Target, a ferrous iron transporter FeoA-like domain-containing protein from Cyanophyceae: MNKIVRTYLRELPVGAIGYIVGYDKIFKGYQGKLLAMGLTPGTQFIVIRQASKYWPIILEVRGNLIKLTQPEADALCIEEED

Starting design, a 69-residue minibinder: SPLIRQIVREAKQFMRRAAARAKKKYGSAEEVIREVRKQYQKAIELMQNLELKRGVQKQLDEVLAEIGA

Computed backbone of the complex, before any changes:
Amino acid sequence: MNKIVRTYLRELPVGAIGYIVGYDKIFKGYQGKLLAMGLTPGTQFIVIRQASKYWPIILEVRGNLIKLTQPEADALCIEEED
Amino acid sequence: SPLIRQIVREAKQFMRRAAARAKKKYGSAEEVIREVRKQYQKAIELMQNLELKRGVQKQLDEVLAEIGA
């Protein structure tokens, strides 16, 4: 059984449920914006729309739809819920 | 809401593509239905936005009926 060490938000399928566990330091300029959007460690999300090539990802978080650009999404460290 | 209606239309297309992929892997409509339902039902149950939840549930029900027909 193989375990993926890190999963990016853009790799999750539509309908996936997950949690924010932290922020990627490579994208350090985005942490303040993500915090202001309410995307804090421990926050549960549902993937509503995935980017196929060019579209922003949309999450549902506490009943609200949040649009993320790819750098914003890639800055999130996440864990998928079973 | 116009955004939610757009998302609901897109979800139906995505569910149809997921059904097509499942048909390549599984030999019966029952297995395809189970796989597509498994992918979406828990997320729908956890949704807190009622317009989104109702819309996505309706699309899932329609896609599953298409598979079983």
């Amino acid at each position: 059984m193989n375990k993926i060490v890190r999963t990016y938000l853009r790799e999750l399928p539509v309908g996936a449920i997950g949690y924010i566990v932290g922020y990627d330091k490579i994208f350090k300029g985005y942490q303040g914006k993500l915090l202001a959007m309410g995307l804090t460690p421990g926050t549960q999300f549902i993937v509503i729309r995935q980017a196929s090539k060019y579209w922003p990802i949309i999450l549902e978080v506490r009943g609200n739809l949040i649009k993320l650009t790819q750098p914003e999404a890639d800055a999130l460290c996440i864990e998928e819920e079973d | 809401s116009p955004l939610i209606r757009q998302i609901v239309r897109e979800a139906k297309q995505f569910m149809r593509r997921a059904a097509a992929r499942a048909k390549k892997k599984y030999g019966s409509a029952e297995e395809v239905i189970r796989e597509v339902r498994k992918q979406y039902q828990k997320a729908i149950e956890l949704m807190q936005n009622l317009e989104l939840k109702r819309g996505v549930q309706k699309q899932l029900d329609e896609v599953l009926a298409e598979i079983g027909a």

The site lies on the target's strands and adjoining loops, where hydrophobic Val14, Ile17, Ile48, Ile58 and Leu65 sit among charged Arg49, Glu60, Arg62 and Glu81. The binder meets it with three helices and the loop between helices 2 and 3. All structures and effects on binding described here are computed, not measured.

The first candidate carries Ile7Leu in helix 1, where the isoleucine rests against target Ile48 and Ile58. Computationally, it binds far more favorably than the starting design, and it becomes the working design. Leucine keeps both contacts and adds target Arg49, while binder Ala43 gains target Ile17 and binder Leu3 loses target Lys67. Moving the branch point away from the backbone probably suits both the helix and this patch.

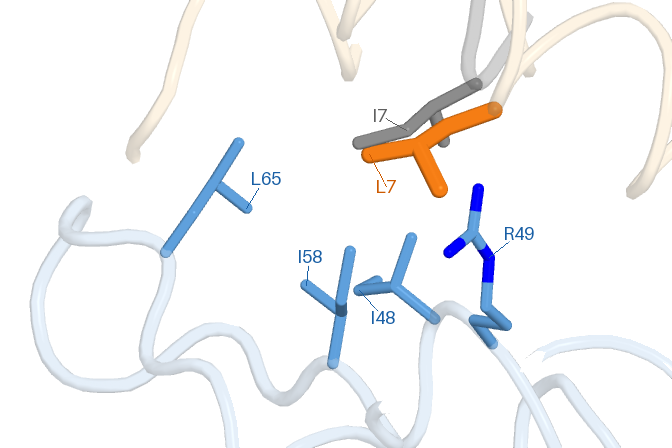
Ile7Leu beside target Ile48, Arg49, Ile58 and Leu65, with the old side chain gray, the new one orange and target residues blue. Dashes in these pictures mark polar contacts in a single prediction; some don't hold up in repeat predictions, and the text doesn't count them.

Glu10Ala replaces a helix 1 glutamate that forms a salt bridge with target Arg49. For this candidate, we'd expect weaker binding than the working design's. Alanine makes no lasting contact, so the likely cost is a bridge lost with nothing in its place.

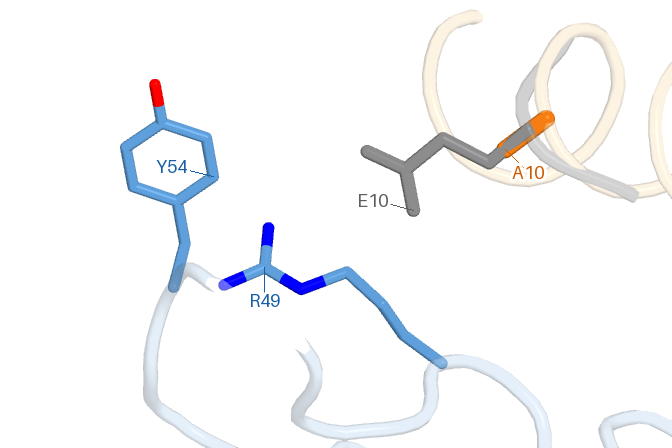
Glu10Ala near target Arg49 and Tyr54.

Lys42Tyr changes a helix 2 lysine that lies against target Ile17 and pairs with target Glu81. This candidate is predicted to bind far more weakly than the working design. No reliable bound arrangement emerges, so the new contacts are unknown. Losing the charge pair and adding a bulky ring may both contribute.

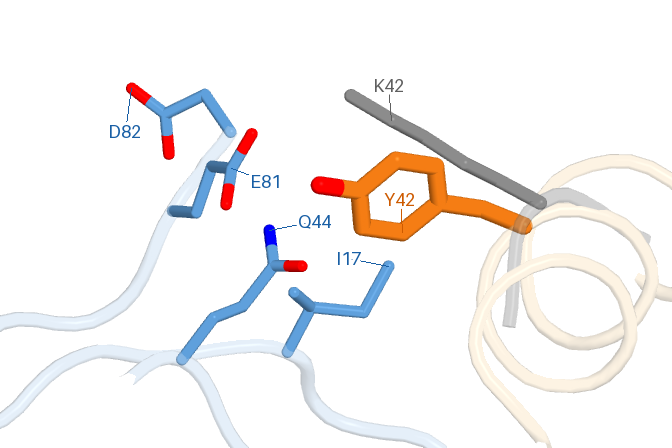
Lys42Tyr laid onto the earlier design's pose, with target Ile17, Gln44, Glu81 and Asp82.

One turn along, Leu46Tyr alters another residue touching target Ile17. The edit leaves a weaker predicted binder. Tyrosine keeps that contact, reaches target Gln44 and Ile46, and hydrogen bonds to target Glu81. Binder Leu7 gains target Leu65, but binder Ala43 loses target Ile17. The ring may shift how helix 2 sits, though the contacts do not clearly explain the loss.

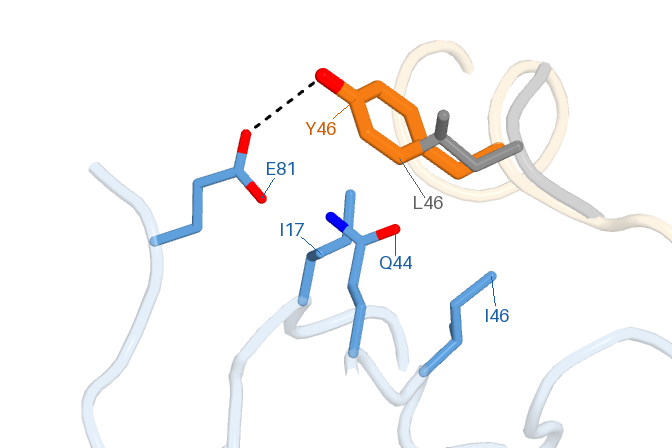
Leu46Tyr with target Ile17, Gln44, Ile46 and Glu81.

Gln48Glu is in the binder's loop, where the glutamine leans on target Arg62 and makes a backbone hydrogen bond to target Glu60. There is reason to expect that it makes binding much weaker. Glutamate keeps both contacts and adds a hydrogen bond to the backbone of target Gly63, but binder Asn49 loses its backbone bond and packing with target Glu60. A negative charge so near that acid may unsettle the loop.

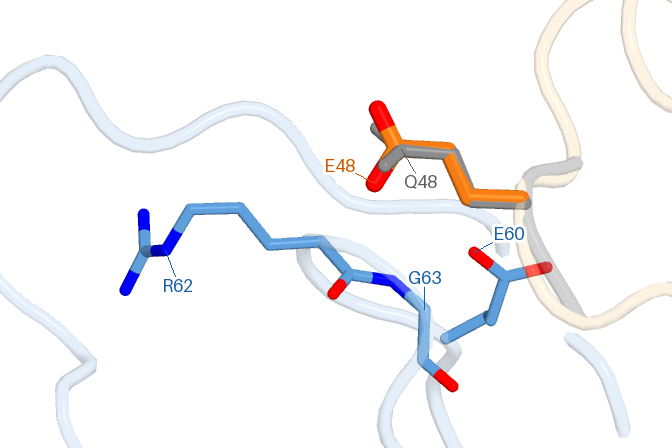
Gln48Glu with target Glu60, Arg62 and Gly63.

Tyr40Phe removes the hydroxyl from a helix 2 ring that sits against target Gly15 in the working design. The edit improves predicted affinity and is carried forward. Phenylalanine only grazes target Val14, so the contacts explain little. Perhaps the hydroxyl is awkward to bury here.

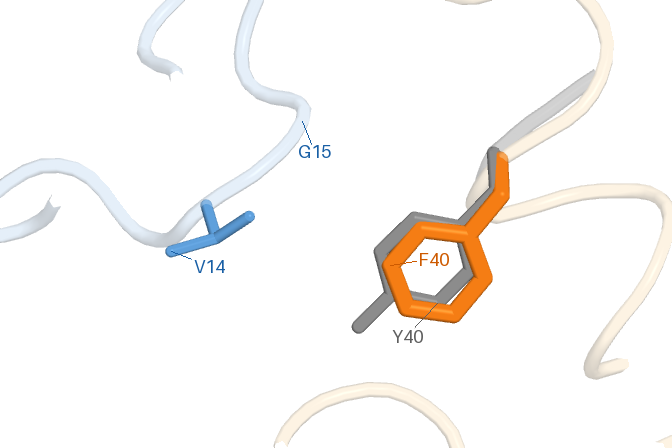
Tyr40Phe beside target Val14 and Gly15.

The next candidate combines Leu3Ile, Asn49Asp and Leu52Met. Leu3 in helix 1 brushes target Ile58, Leu65 and Lys67, the loop's Asn49 hydrogen bonds to target Glu60 and Gly63, and Leu52 in helix 3 covers target Ile48. Computationally, the candidate binds far less favorably than the working design. Its placement on the target is uncertain, and no single edit can be blamed, although another acid near target Glu60 is a plausible cause.

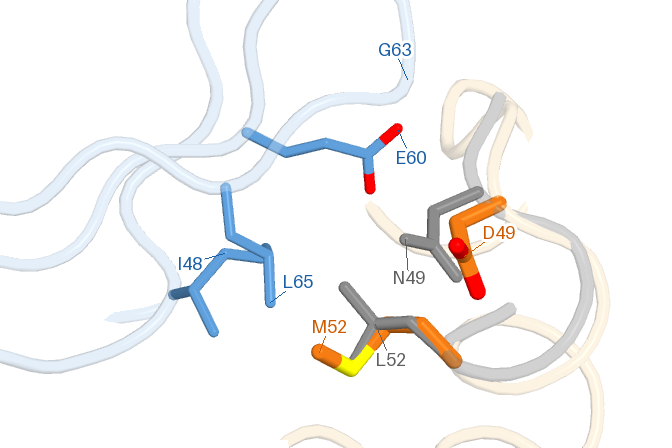
Asn49Asp and Leu52Met with target Ile48, Glu60, Gly63 and Leu65.

Lys23Arg changes a helix 1 residue with no consistent target contact. We'd expect binding on par with the working design's, and the edit is not adopted here. Arginine keeps the charge and also stays clear of the target, which probably explains the tie.

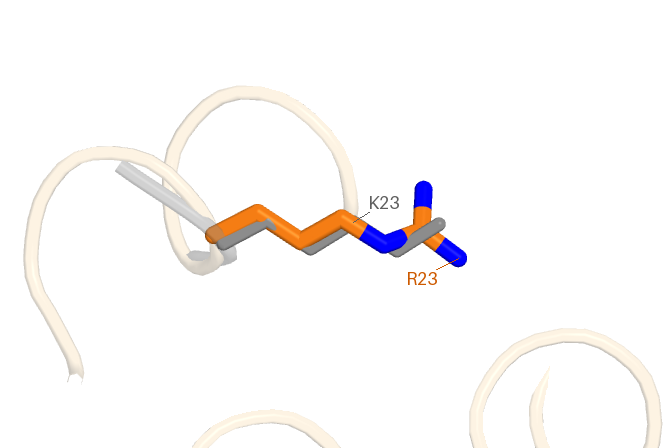
Lys23Arg, with no target residue near enough to draw.

Phe14Ala, Lys23Arg and Val56Phe come together. Phe14 in helix 1 touches target Pro13 and Val14, while Lys23 and helix 3's Val56 have no regular partner. This candidate is predicted to bind more strongly, and all three edits enter the working design. Ala14 still touches target Val14, Arg23 remains free, and Phe56 reaches target Ile48. Binder Gln39 now hydrogen bonds to the backbone of target Val14, binder Phe40 settles against that valine, and binder Leu52 gains target Glu60. Less bulk in one place and more in another may seat the helices better, but neither change is tested alone.

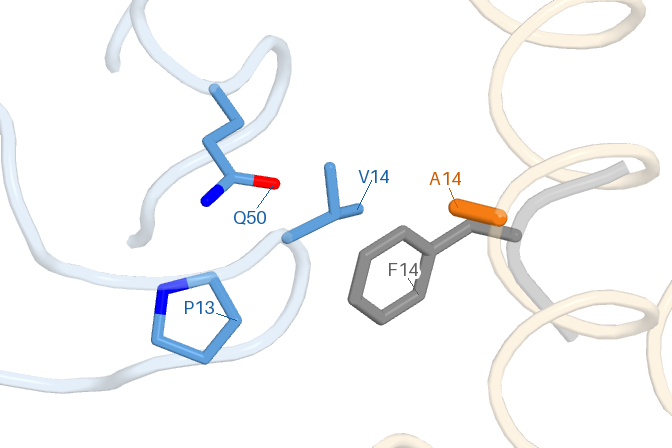
Phe14Ala with target Pro13, Val14 and Gln50.

Leu46Tyr returns on this new background, where the leucine still lies on target Ile17. It leaves a binder predicted to be about equally good, and leucine stays. Tyrosine touches target Ile17 and Gln44 and again hydrogen bonds to target Glu81. Its cost seems to depend on the surrounding residues, and its extra contacts bring no gain on either background.

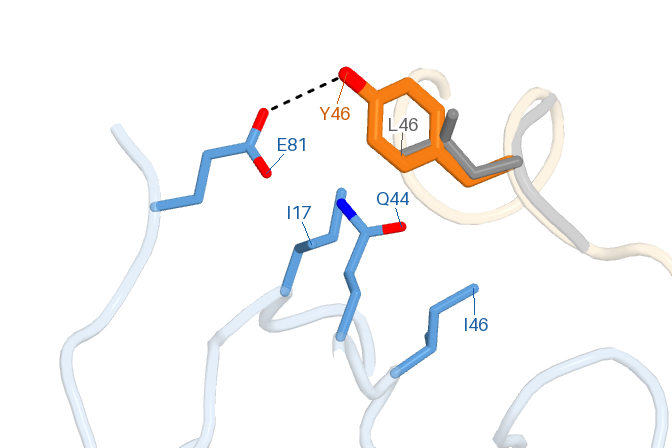
Leu46Tyr on the updated design, with target Ile17, Gln44, Ile46 and Glu81.

Ala18Thr alters a helix 1 position that does not steadily touch the target. There is reason to expect binding that is neither stronger nor weaker, so alanine stays. Threonine finds no partner either, consistent with a position outside the interface.

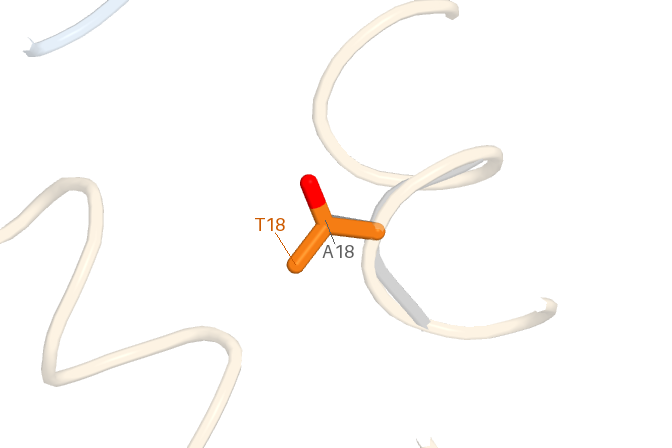
Ala18Thr, with no target residue within drawing range.

Glu10Tyr puts a ring in place of the salt bridge partner of target Arg49. Predicted affinity stays about as it is, and glutamate is retained. Tyrosine lies against target Arg49 and Trp55 and hydrogen bonds to the latter. Binder Gln6 also gains that tryptophan, and binder Met47 gains target Glu60. Unlike alanine, tyrosine seems to make up for the missing bridge.

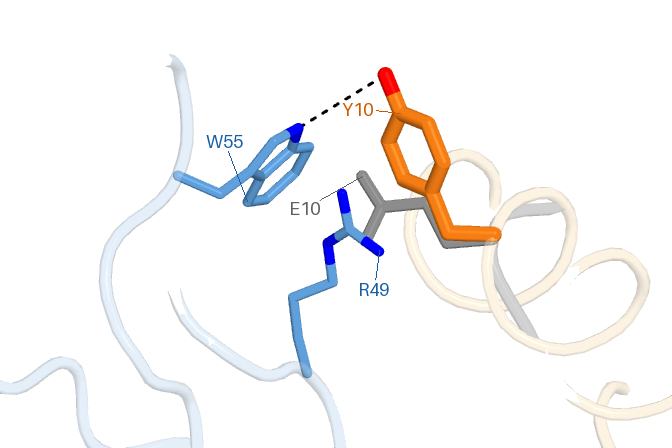
Glu10Tyr with target Arg49 and Trp55.

Another candidate joins Glu35Ala and Ala43Gly in helix 2 with Leu50Glu in helix 3. Of the old residues, only Ala43 holds contacts, with target Gly15 and Ile17. Computationally, it binds comparably to the working design, which stands. Gly43 just skims target Gly15, Ile17 and Ile46, and the other two remain unengaged. The methyl group appears dispensable, unless the edits offset one another.

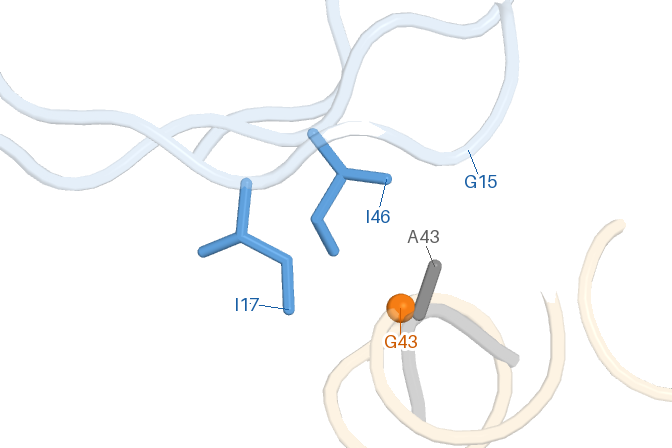
Ala43Gly with target Gly15, Ile17 and Ile46.

Gln48Tyr revisits the loop residue that meets target Glu60 and Arg62. We'd expect binding to match the working design's, so glutamine remains. Tyrosine preserves both the backbone bond and the packing. This suggests that glutamate's trouble here is its charge, since a larger neutral side chain fits.

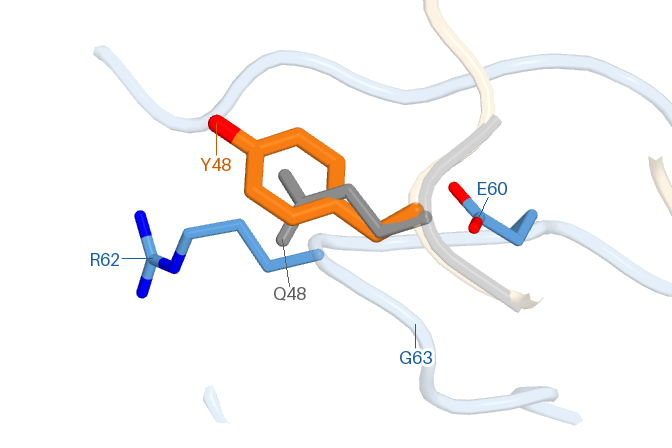
Gln48Tyr with target Glu60, Arg62 and Gly63.

Lys42Met, Met47Leu and Leu52Tyr form the next candidate. Lys42 contacts target Ile17 and Glu81, the loop's Met47 touches target Ile46, and Leu52 touches target Ile48 and Glu60. The candidate is expected to bind more weakly than the working design. Met42 keeps target Ile17 without the salt bridge, Leu47 adds target Glu60, and Tyr52 trades target Ile48 for Leu65 while hydrogen bonding to target Glu60. Binder Leu3 and Leu7 lose target Leu65, and binder Asn49 loses its bond to target Gly63. The missing bridge and crowding by tyrosine could each matter.

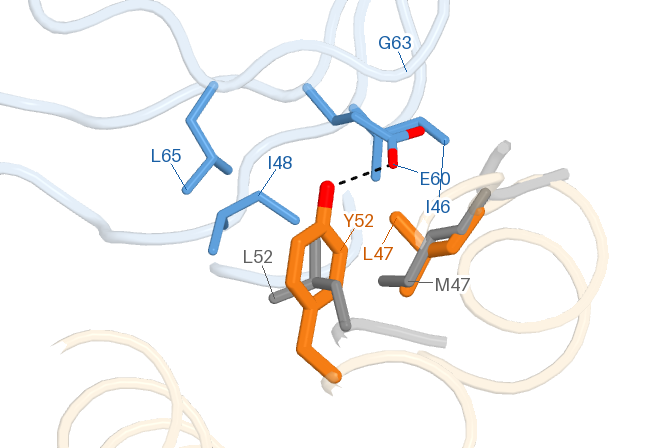
Leu52Tyr and Met47Leu with target Ile46, Ile48, Glu60, Gly63 and Leu65.

Gln6Met changes a helix 1 residue in faint contact with target Arg49. It leaves an equally good binder by prediction and is not kept. Methionine's contact is just as faint, and binder Leu7 no longer touches that arginine. The position is probably peripheral.

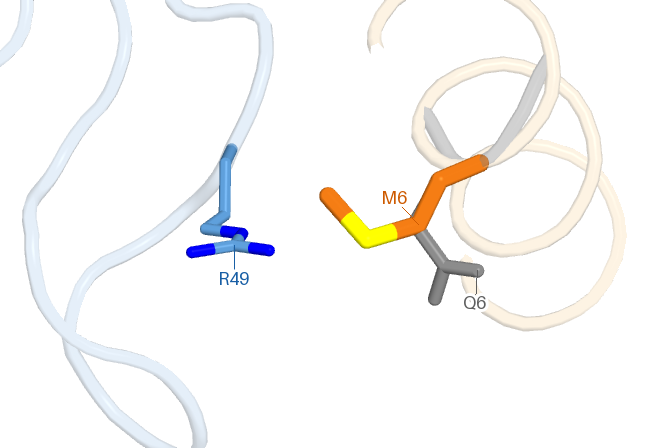
Gln6Met beside target Arg49.

Leu7Trp, Phe40Leu and Leu52Met place one edit in each helix. Leu7 nestles among target Ile48, Arg49, Ile58 and Leu65, Phe40 touches target Val14, and Leu52 meets target Ile48 and Glu60. There is reason to expect far weaker binding than the working design's. No dependable complex emerges. Tryptophan may be too large for its spot, but the edits cannot be separated, and Leu52Met also appears in the earlier triple that fares this poorly.

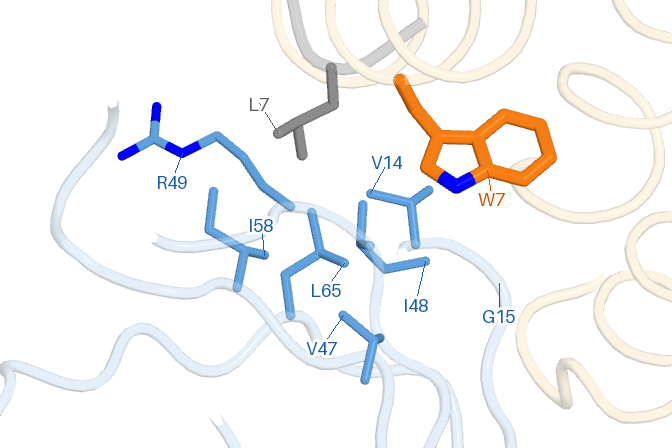
Leu7Trp with nearby target residues, including Ile48, Arg49, Ile58 and Leu65.

The best design overall, predicted to bind far better than the start, carries Ile7Leu, Phe14Ala, Lys23Arg, Tyr40Phe and Val56Phe: SPLIRQLVREAKQAMRRAAARARKKYGSAEEVIREVRKQFQKAIELMQNLELKRGFQKQLDEVLAEIGA

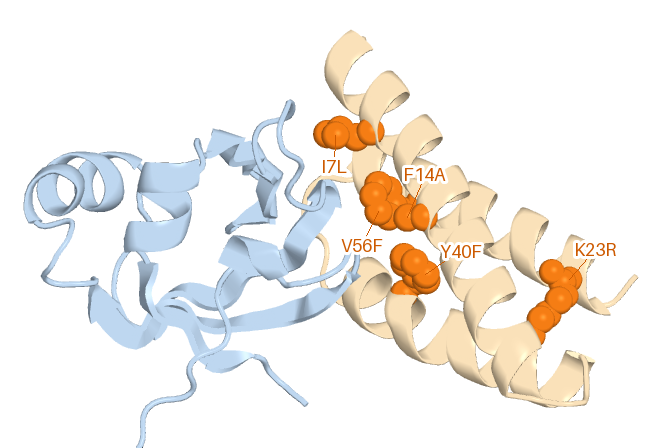
The whole final complex, with the target pale blue, the binder pale orange and side chains that differ from the start as orange spheres.

The predictions favor a binder that covers target Ile48, Ile58 and Leu65 with well-fitted hydrophobic side chains, above all leucine at position 7, accompanied by Leu52 and Phe56. Near target Val14 they favor phenylalanine over tyrosine at binder position 40, and a small residue at 14, although Ala14 and Phe56 are supported only in combination. Binder Leu46 is enough against target Ile17.

Around this core, they favor binder Lys42 opposite target Glu81, and a side chain at position 10 that engages target Arg49, either glutamate or tyrosine. In the binder's loop, they favor neutral residues at 48 and 49 that keep its hydrogen bonds to target Glu60 and Gly63. The changes to avoid are an acid at 48, alanine at 10 and tyrosine at 42. On the weaker evidence of combined edits, the predictions also disfavor an acid at 49, tryptophan at 7 and methionine or tyrosine at 52.